Engineer: The target is a C_GCAxxG_C_C family protein: MGQNNDVCQECLRYYNSGKTGGLNCAESTLKGVATYLGLESDAIYRIATPFGGGLARNGYLCGSLAAGLMLIGLKYGRTSPDQERKVANDQADLLLKKFMAEYGTINCRELTGIDLKDPTQVKEKKQQVHETVCRPLVANVCRWVTEILSAE

The starting nanobody, numbered sequentially rather than by an antibody scheme, is: QVQLVESGGGLVQAGGSLRLSCAASGRTSSIAEMAWFRRAPGKEREFVAAINLVFGPIYYTDSVKGRFTISRDHAKNTVSLQMNSLRPEDTAVYYCAAKRKGRPSPGIYGSWGQGTRVTVSA

A model of the two together, with the target as the first chain:
């Protein structure tokens, strides 16, 4: 309960656009949850960078959701075809169901209403969307995935 | 607070096996990582193995790779160290340690057990 609030604060600390710059939504979700749970790996964290802004700012798959799936893969993923993949997919489905129930779409453009490759829209809309849409979304994904990863 | 209690130590002949257990109690949901350390007679305490309670085994010191296995029993909040092919140089007091969730703190284990003695005779 309080620990899940702590992980949300850790992820949102990385996702701070108002200081010296912040990590993107995918980076913040991945690094925030992983470091909170005790995994320290810069090599792993770098994977999330091109997922920001819905896959390299194209407005597709939500970057925070993608990072949540990466975290599930870190625990339940496989490295050989001889290993089972069902547990990883079942756990991923739990996160996807929570996300779809809350937001109704996985598409960054639909969630935000911004074309991130349009400088005018970014200038006019990005700060408000960051504060009212993406920060609460990152907090939810971080909480949900941490609950999934911490379940026995 | 978290309390850690080791068990399973004893006397064994070289080539034999022992299984150490570390039972955690108290605020166990705050634990991110558990580790085994050992102290041989006249030597400093050294790291043996660690397991992240979410992501699985992290590390084994080189001298135990392939012989020791760290694992977790979710049902009993217990971390185990299966020690196979034991050698006289594995003789030591083995300590369980825990690191809590939260912001990164390099190398700091805030909770320690009392230790369990392992003696490997030639």
């Amino acid at each position: 309960m309080g620990q899940n609030n702590d992980v949300c604060q850790e992820c949102l600390r990385y996702y701070n656009s108002g200081k010296t710059g912040g990590l993107n939504c995918a980076e913040s979700t991945l690094k925030g949850v992983a470091t909170y749970l005790g995994l320290e790996s810069d090599a792993i964290y770098r994977i999330a960078t091109p997922f920001g802004g819905g896959l390299a700012r194209n407005g597709y798959l939500c970057g925070s959701l993608a990072a949540g799936l990466m975290l599930i893969g870190l625990k339940y993923g496989r490295t050989s075809p001889d290993q089972e993949r069902k547990v990883a997919n079942d756990q991923a489905d739990l996160l996807l169901k929570k996300f779809m129930a809350e937001y109704g779409t996985i598409n960054c453009r639909e969630l935000t209403g911004i074309d991130l490759k349009d400088p005018t829209q970014v200038k006019e809309k990005k700060q408000q969307v960051h504060e009212t849409v993406c920060r609460p979304l990152v907090a939810n994904v971080c909480r949900w995935v941490t609950e999934i990863l911490s379940a026995e | 607070q978290v309390q850690l209690v080791e068990s399973g130590g004893g006397l064994v002949q070289a080539g034999g096996s022992l299984r150490l257990s570390c039972a955690a109690s108290g605020r166990t949901s705050s634990i991110a990582e558990m580790a085994w350390f050992r102290r041989a007679p006249g030597k400093e305490r050294e790291f043996v193995a660690a397991i992240n309670l979410v992501f699985g085994p992290i590390y084994y010191t080189d001298s135990v790779k392939g012989r020791f296995t760290i694992s977790r029993d979710h049902a009993k909040n217990t971390v185990s160290l299966q020690m196979n092919s034991l050698r006289p140089e594995d003789t030591a007091v083995y300590y369980c340690a825990a690191k809590r969730k939260g912001r990164p703190s390099p190398g700091i284990y805030g909770s320690w057990g009392q230790g369990t003695r392992v003696t490997v005779s030639a």

Analyst: Every structure and binding effect here is computed, not measured.

Engineer: The binder's P104, in CDR3, rests against the target's T35. Is the interaction likely to be reinforced by P104H?

Analyst: No, it is predicted to stay about as it is, so the starting design remains the running best. Histidine finds no lasting partner. Elsewhere, binder N52 gains a hydrogen bond to the backbone of target G38, while binder V54 loses target L149. Either these shifts cancel or the T35 contact is worth little.

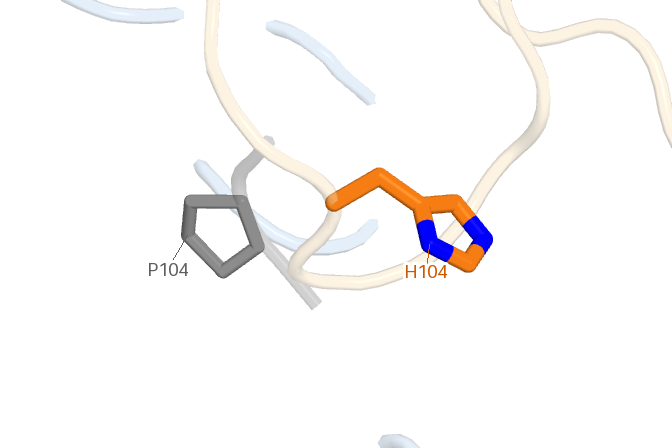
P104H, with the old binder laid onto the new pose, the old side chain gray and the new one orange; target residues, blue in close-ups, are too distant to appear here. Throughout, dashed lines are the polar contacts of just the one model drawn; the text goes by what most predictions agree on, which may be fewer bonds.

Engineer: Binder R103 lies against target R13, putting like charges close together. Would you classify R103P as affinity-enhancing, affinity-reducing or neutral?

Analyst: Affinity-enhancing in the prediction, and this mutant becomes the running best. Proline only grazes target E10 and Y36, so relief of charge repulsion is the likely benefit. The binder's CDR2 also adjusts: N52 bonds to the backbone of target G38 and P57 meets target L39, while V54 leaves target K75 and L149.

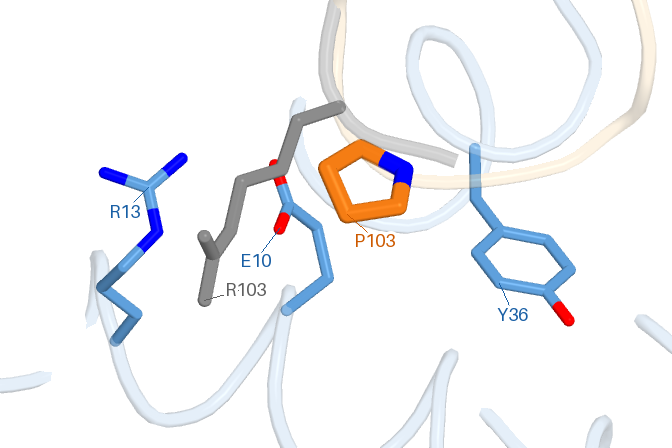
R103P, shown with target E10, R13 and Y36.

Engineer: Next door, binder G102 makes a backbone-to-backbone hydrogen bond with target Y36. Should I prioritize G102I when choosing which binders to make?

Analyst: No, deprioritize it; predicted binding falls sharply. The mutant cannot be placed reliably on the target, so its contacts are unknown. Glycine has no side chain and allows unusual backbone angles, and a bulky replacement may prevent the close approach that bond needs.

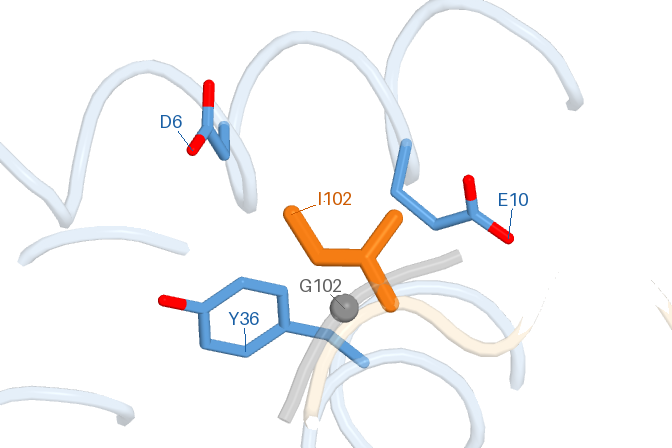
G102I, shown with target D6, E10 and Y36.

Engineer: In CDR1, binder A32 touches target L37. Is the A32F mutant a stronger or weaker binder than the running best?

Analyst: Much weaker, as modelled, so alanine stays. No dependable bound arrangement emerges. Both side chains are hydrophobic, which points to size: a space that suits a methyl group beside L37 probably cannot hold an aromatic ring.

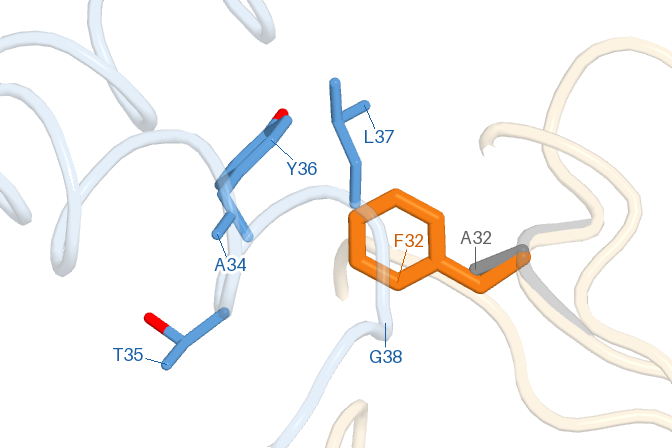
A32F laid onto the earlier design's pose, with target A34, T35, Y36, L37 and G38.

Engineer: Binder P57, in CDR2, sits against target L39. What happens to affinity when P57F is introduced?

Analyst: Predicted affinity rises, and P57F joins R103P in the running best. Phenylalanine keeps the L39 contact and also reaches target I44 and L74. The larger ring plausibly buries more of this hydrophobic patch than proline can.

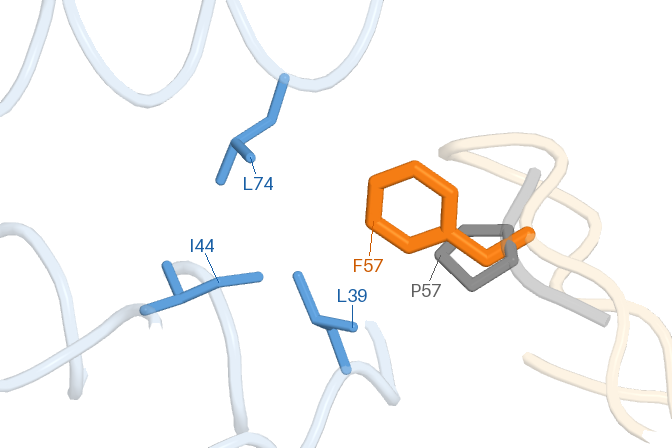
P57F, shown with target L39, I44 and L74.

Engineer: Binder N52 hydrogen-bonds to the target backbone at L37 and G38. Is the interaction likely to be reinforced by N52G?

Analyst: No, the prediction has it undermined, and asparagine is kept. Glycine makes no persistent contact there. The asparagine amide probably matters because it satisfies polar backbone groups where the target's helix gives way to a loop.

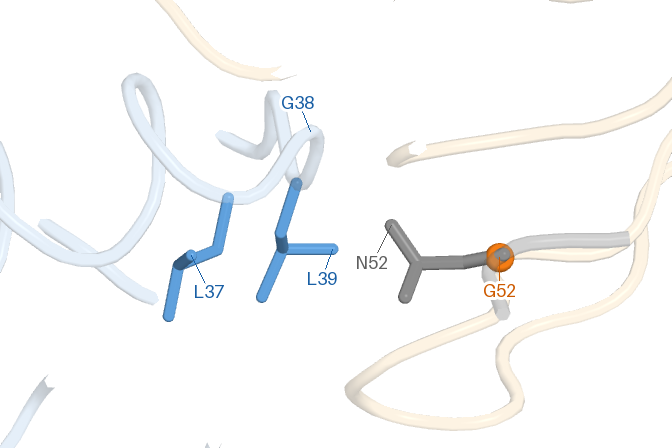
N52G, shown with target L37, G38 and L39.

Engineer: In the binder's CDR3, R100 has no regular partner, P104 rests on target T35, and S105 brushes target E40. How would you classify a mutant combining R100F, P104S and S105T?

Analyst: As affinity-enhancing, by computation, and all three substitutions are carried forward. S104 makes a hydrogen bond to target E40, while F100 still has no partner and T105 still only brushes E40. The new hydroxyl-to-carboxylate bond is a plausible contributor, but the substitutions arrive together, so none can take the credit alone.

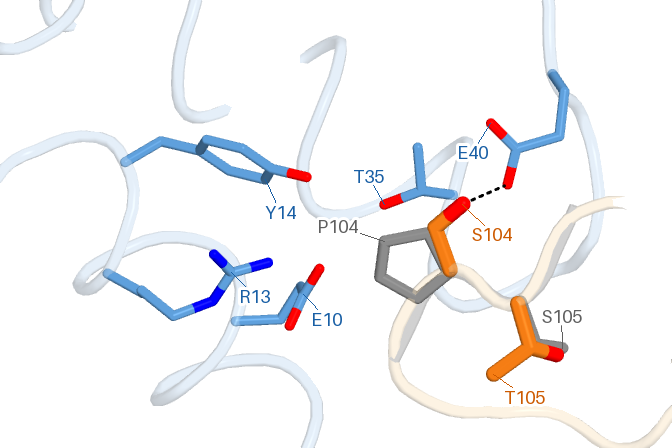
P104S and S105T, shown with target E10, R13, Y14, T35 and E40.

Engineer: Binder S30, in CDR1, makes no sustained contact with the target. Should I prioritize S30F?

Analyst: There is no particular reason to; predicted binding is about unchanged, and serine stays. The ring does settle against target Q3, but covering a polar glutamine presumably offers little hydrophobic reward. An extra contact need not improve a design.

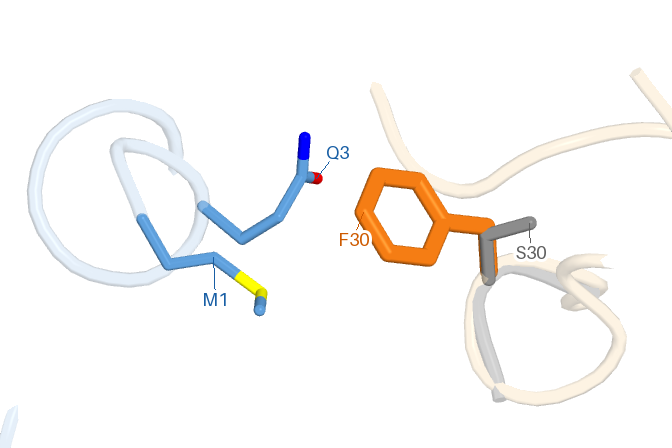
S30F, shown with target M1 and Q3.

Engineer: In the binder's CDR2, N52 bonds to the backbone of target L37 and G38. Binder F55 nestles among target L37, L39, L74, K75 and L149, and binder F57 now covers target L39 and L74. Is a mutant with N52Y, F55V and F57V stronger or weaker than the running best?

Analyst: Far weaker in the prediction, and none of these is kept. Its position on the target is too uncertain to read contacts from. It replaces a compact amide with a large ring and shrinks both phenylalanines, so it probably sacrifices hydrogen bonding and hydrophobic coverage together. Each substitution's share is unknown.

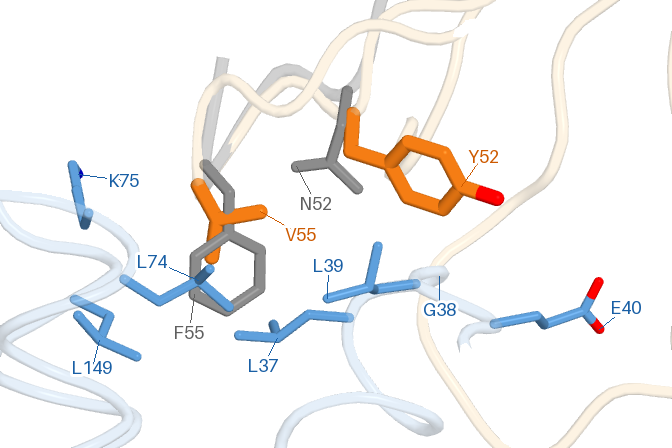
F55V and N52Y, shown with target L37, G38, L39, E40, L74, K75 and L149.

Engineer: Binder G102 still pairs its backbone with that of target Y36. What happens to affinity with G102H?

Analyst: Computed affinity falls steeply, so glycine stays. Histidine merely skims Y36, and the backbone bond is gone. Binder S104 also loses target E40, which bonds to the backbone of binder G107 instead. Since chemically unlike isoleucine and histidine both fare badly, the position seems to need glycine's small size or flexibility.

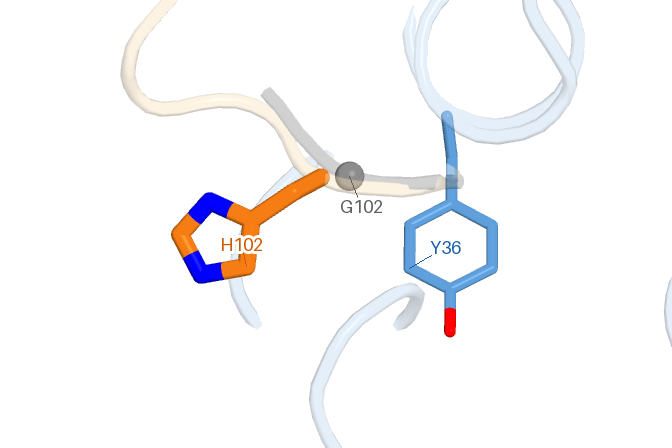
G102H, shown with target Y36.

Engineer: Binder Y59, in CDR2, makes only glancing contact with target L39. Is Y59N likely to reinforce the interaction?

Analyst: No, it is expected to leave it much as it is, and the running best keeps tyrosine. Asparagine has no consistent contact with the target, which suggests that the light touch on L39 contributes little.

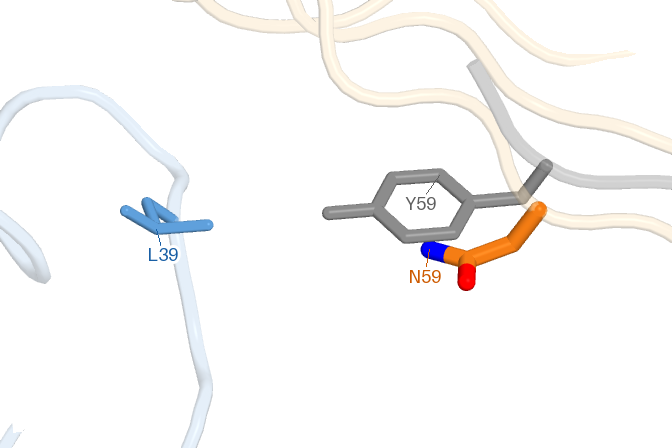
Y59N, shown with target L39.

Engineer: Binder F55 contacts target L37, L39, L74, K75 and L149. Is F55L affinity-enhancing, affinity-reducing or neutral?

Analyst: Affinity-reducing, as predicted, so phenylalanine stays. Leucine holds on to L37 and L39 but no longer reaches the rest. Binder N52 loses its bond to target G38, and binder S104 its bond to target E40. New backbone bonds, from binder V54 to target K75 and binder G107 to target E40, apparently do not compensate. The site seems to need the ring's reach as well as its hydrophobicity.

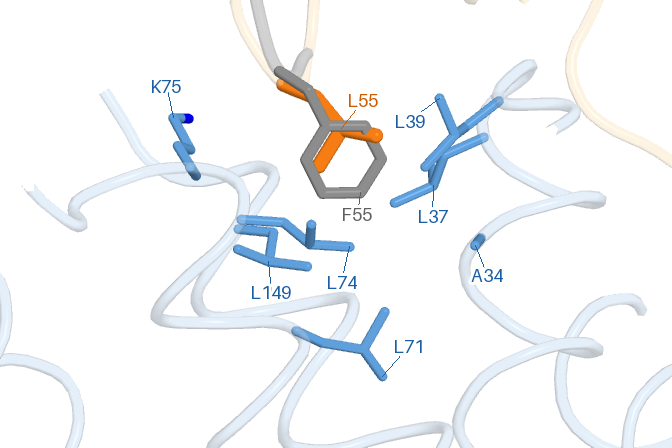
F55L, shown with target residues including L37, L39, L74, K75 and L149.

Engineer: Binder S104 hydrogen-bonds to target E40. Should I prioritize S104R?

Analyst: No, deprioritize it; modelled binding falls. Despite its opposite charge, arginine forms no salt bridge with E40 and finds no other stable partner, although binder P103 now leans on target Y36. Losing serine's bond is the likely cost. That fits the neutral P104H result, since proline has no such bond to lose.

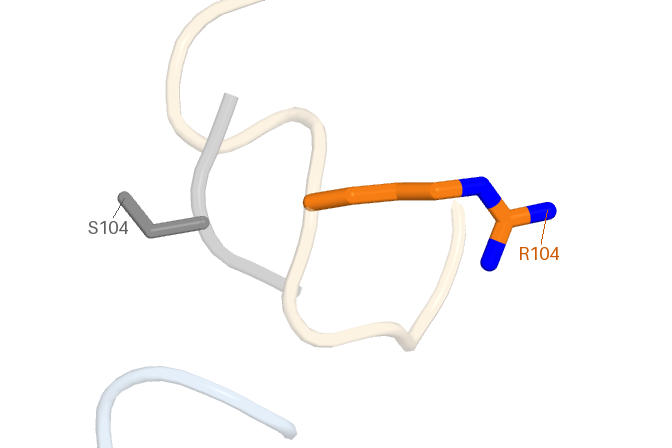
S104R, with the old binder laid onto the new pose and no target residue near enough to draw.

Engineer: Binder V54 touches target L37, binder Y59 grazes target L39, and binder K101, in CDR3, lies along target Y36 and L37. Is a mutant with V54I, Y59L and K101E stronger or weaker than the running best?

Analyst: Much weaker, by prediction, and it is set aside. The contacts do not explain why: I54 and E101 keep the same partners, L59 loses only a marginal one, and binder F57 even gains target I44. The charge reversal at 101 is a suspect, but this mutant does not isolate it.

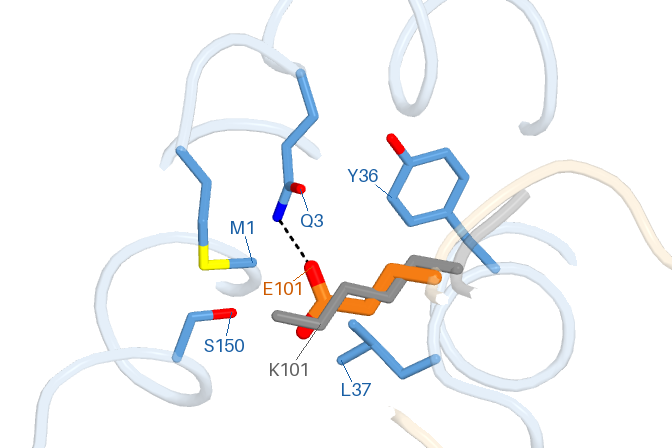
K101E, shown with target M1, Q3, Y36, L37 and S150.

Engineer: With binder K101 lying along target Y36 and L37, what happens to affinity when K101L is introduced alone?

Analyst: Predicted affinity falls, so lysine stays. Leucine touches the same residues, but binder A32 loses target L37. Lysine's long, unbranched chain may fit better, or its positive charge may help. Either would agree with the mutant carrying K101E.

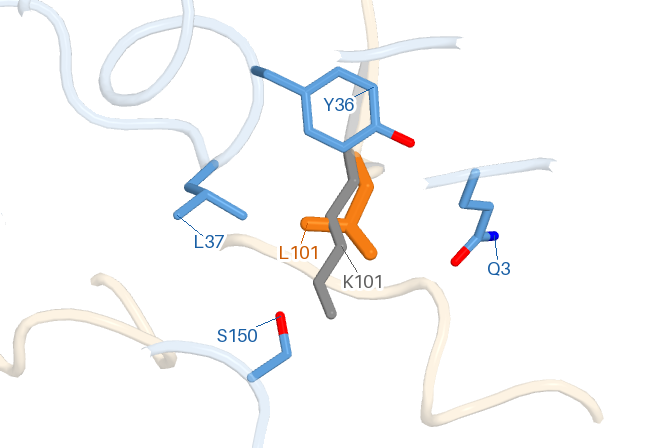
K101L, shown with target Q3, Y36, L37 and S150.

Engineer: Which design comes out best overall?

Analyst: The one carrying P57F, R100F, R103P, P104S and S105T. It is predicted to bind far better than the start, with moderate confidence in the modelled interface. Its sequence is: QVQLVESGGGLVQAGGSLRLSCAASGRTSSIAEMAWFRRAPGKEREFVAAINLVFGFIYYTDSVKGRFTISRDHAKNTVSLQMNSLRPEDTAVYYCAAKFKGPSTPGIYGSWGQGTRVTVSA

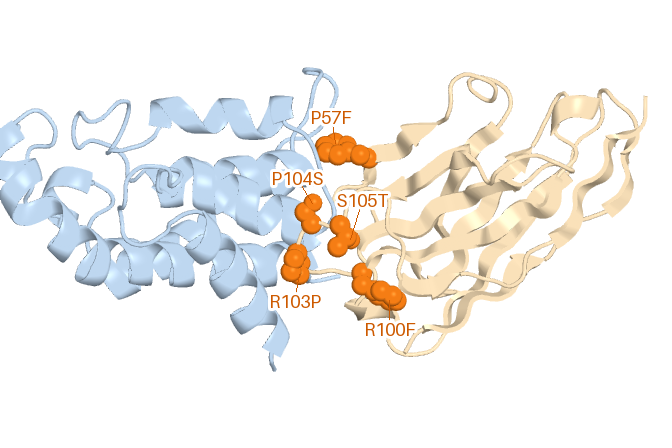
The whole final complex, with the target pale blue, the binder pale orange and the side chains that differ from the start as orange spheres.

Engineer: What does this target want from a binder?

Analyst: The predictions favor aromatic rings at binder positions 55 and 57, covering the hydrophobic patch around target L37, L39 and L74. Binder A32, V54 and K101 surround target L37, with a small side chain preferred at 32 and lysine at 101. They also favor hydrogen bonds at the patch's edge: binder N52 to the backbone of target L37 and G38, binder G102 to the backbone of target Y36, and binder S104 to target E40. At binder 103, uncharged proline does better than arginine beside target R13.

They argue against adding bulk at binder positions 32 or 102, shrinking F55, removing the N52 amide, or placing leucine at 101 or arginine at 104. The single substitutions at binder positions 30 and 59, on the periphery, make little predicted difference.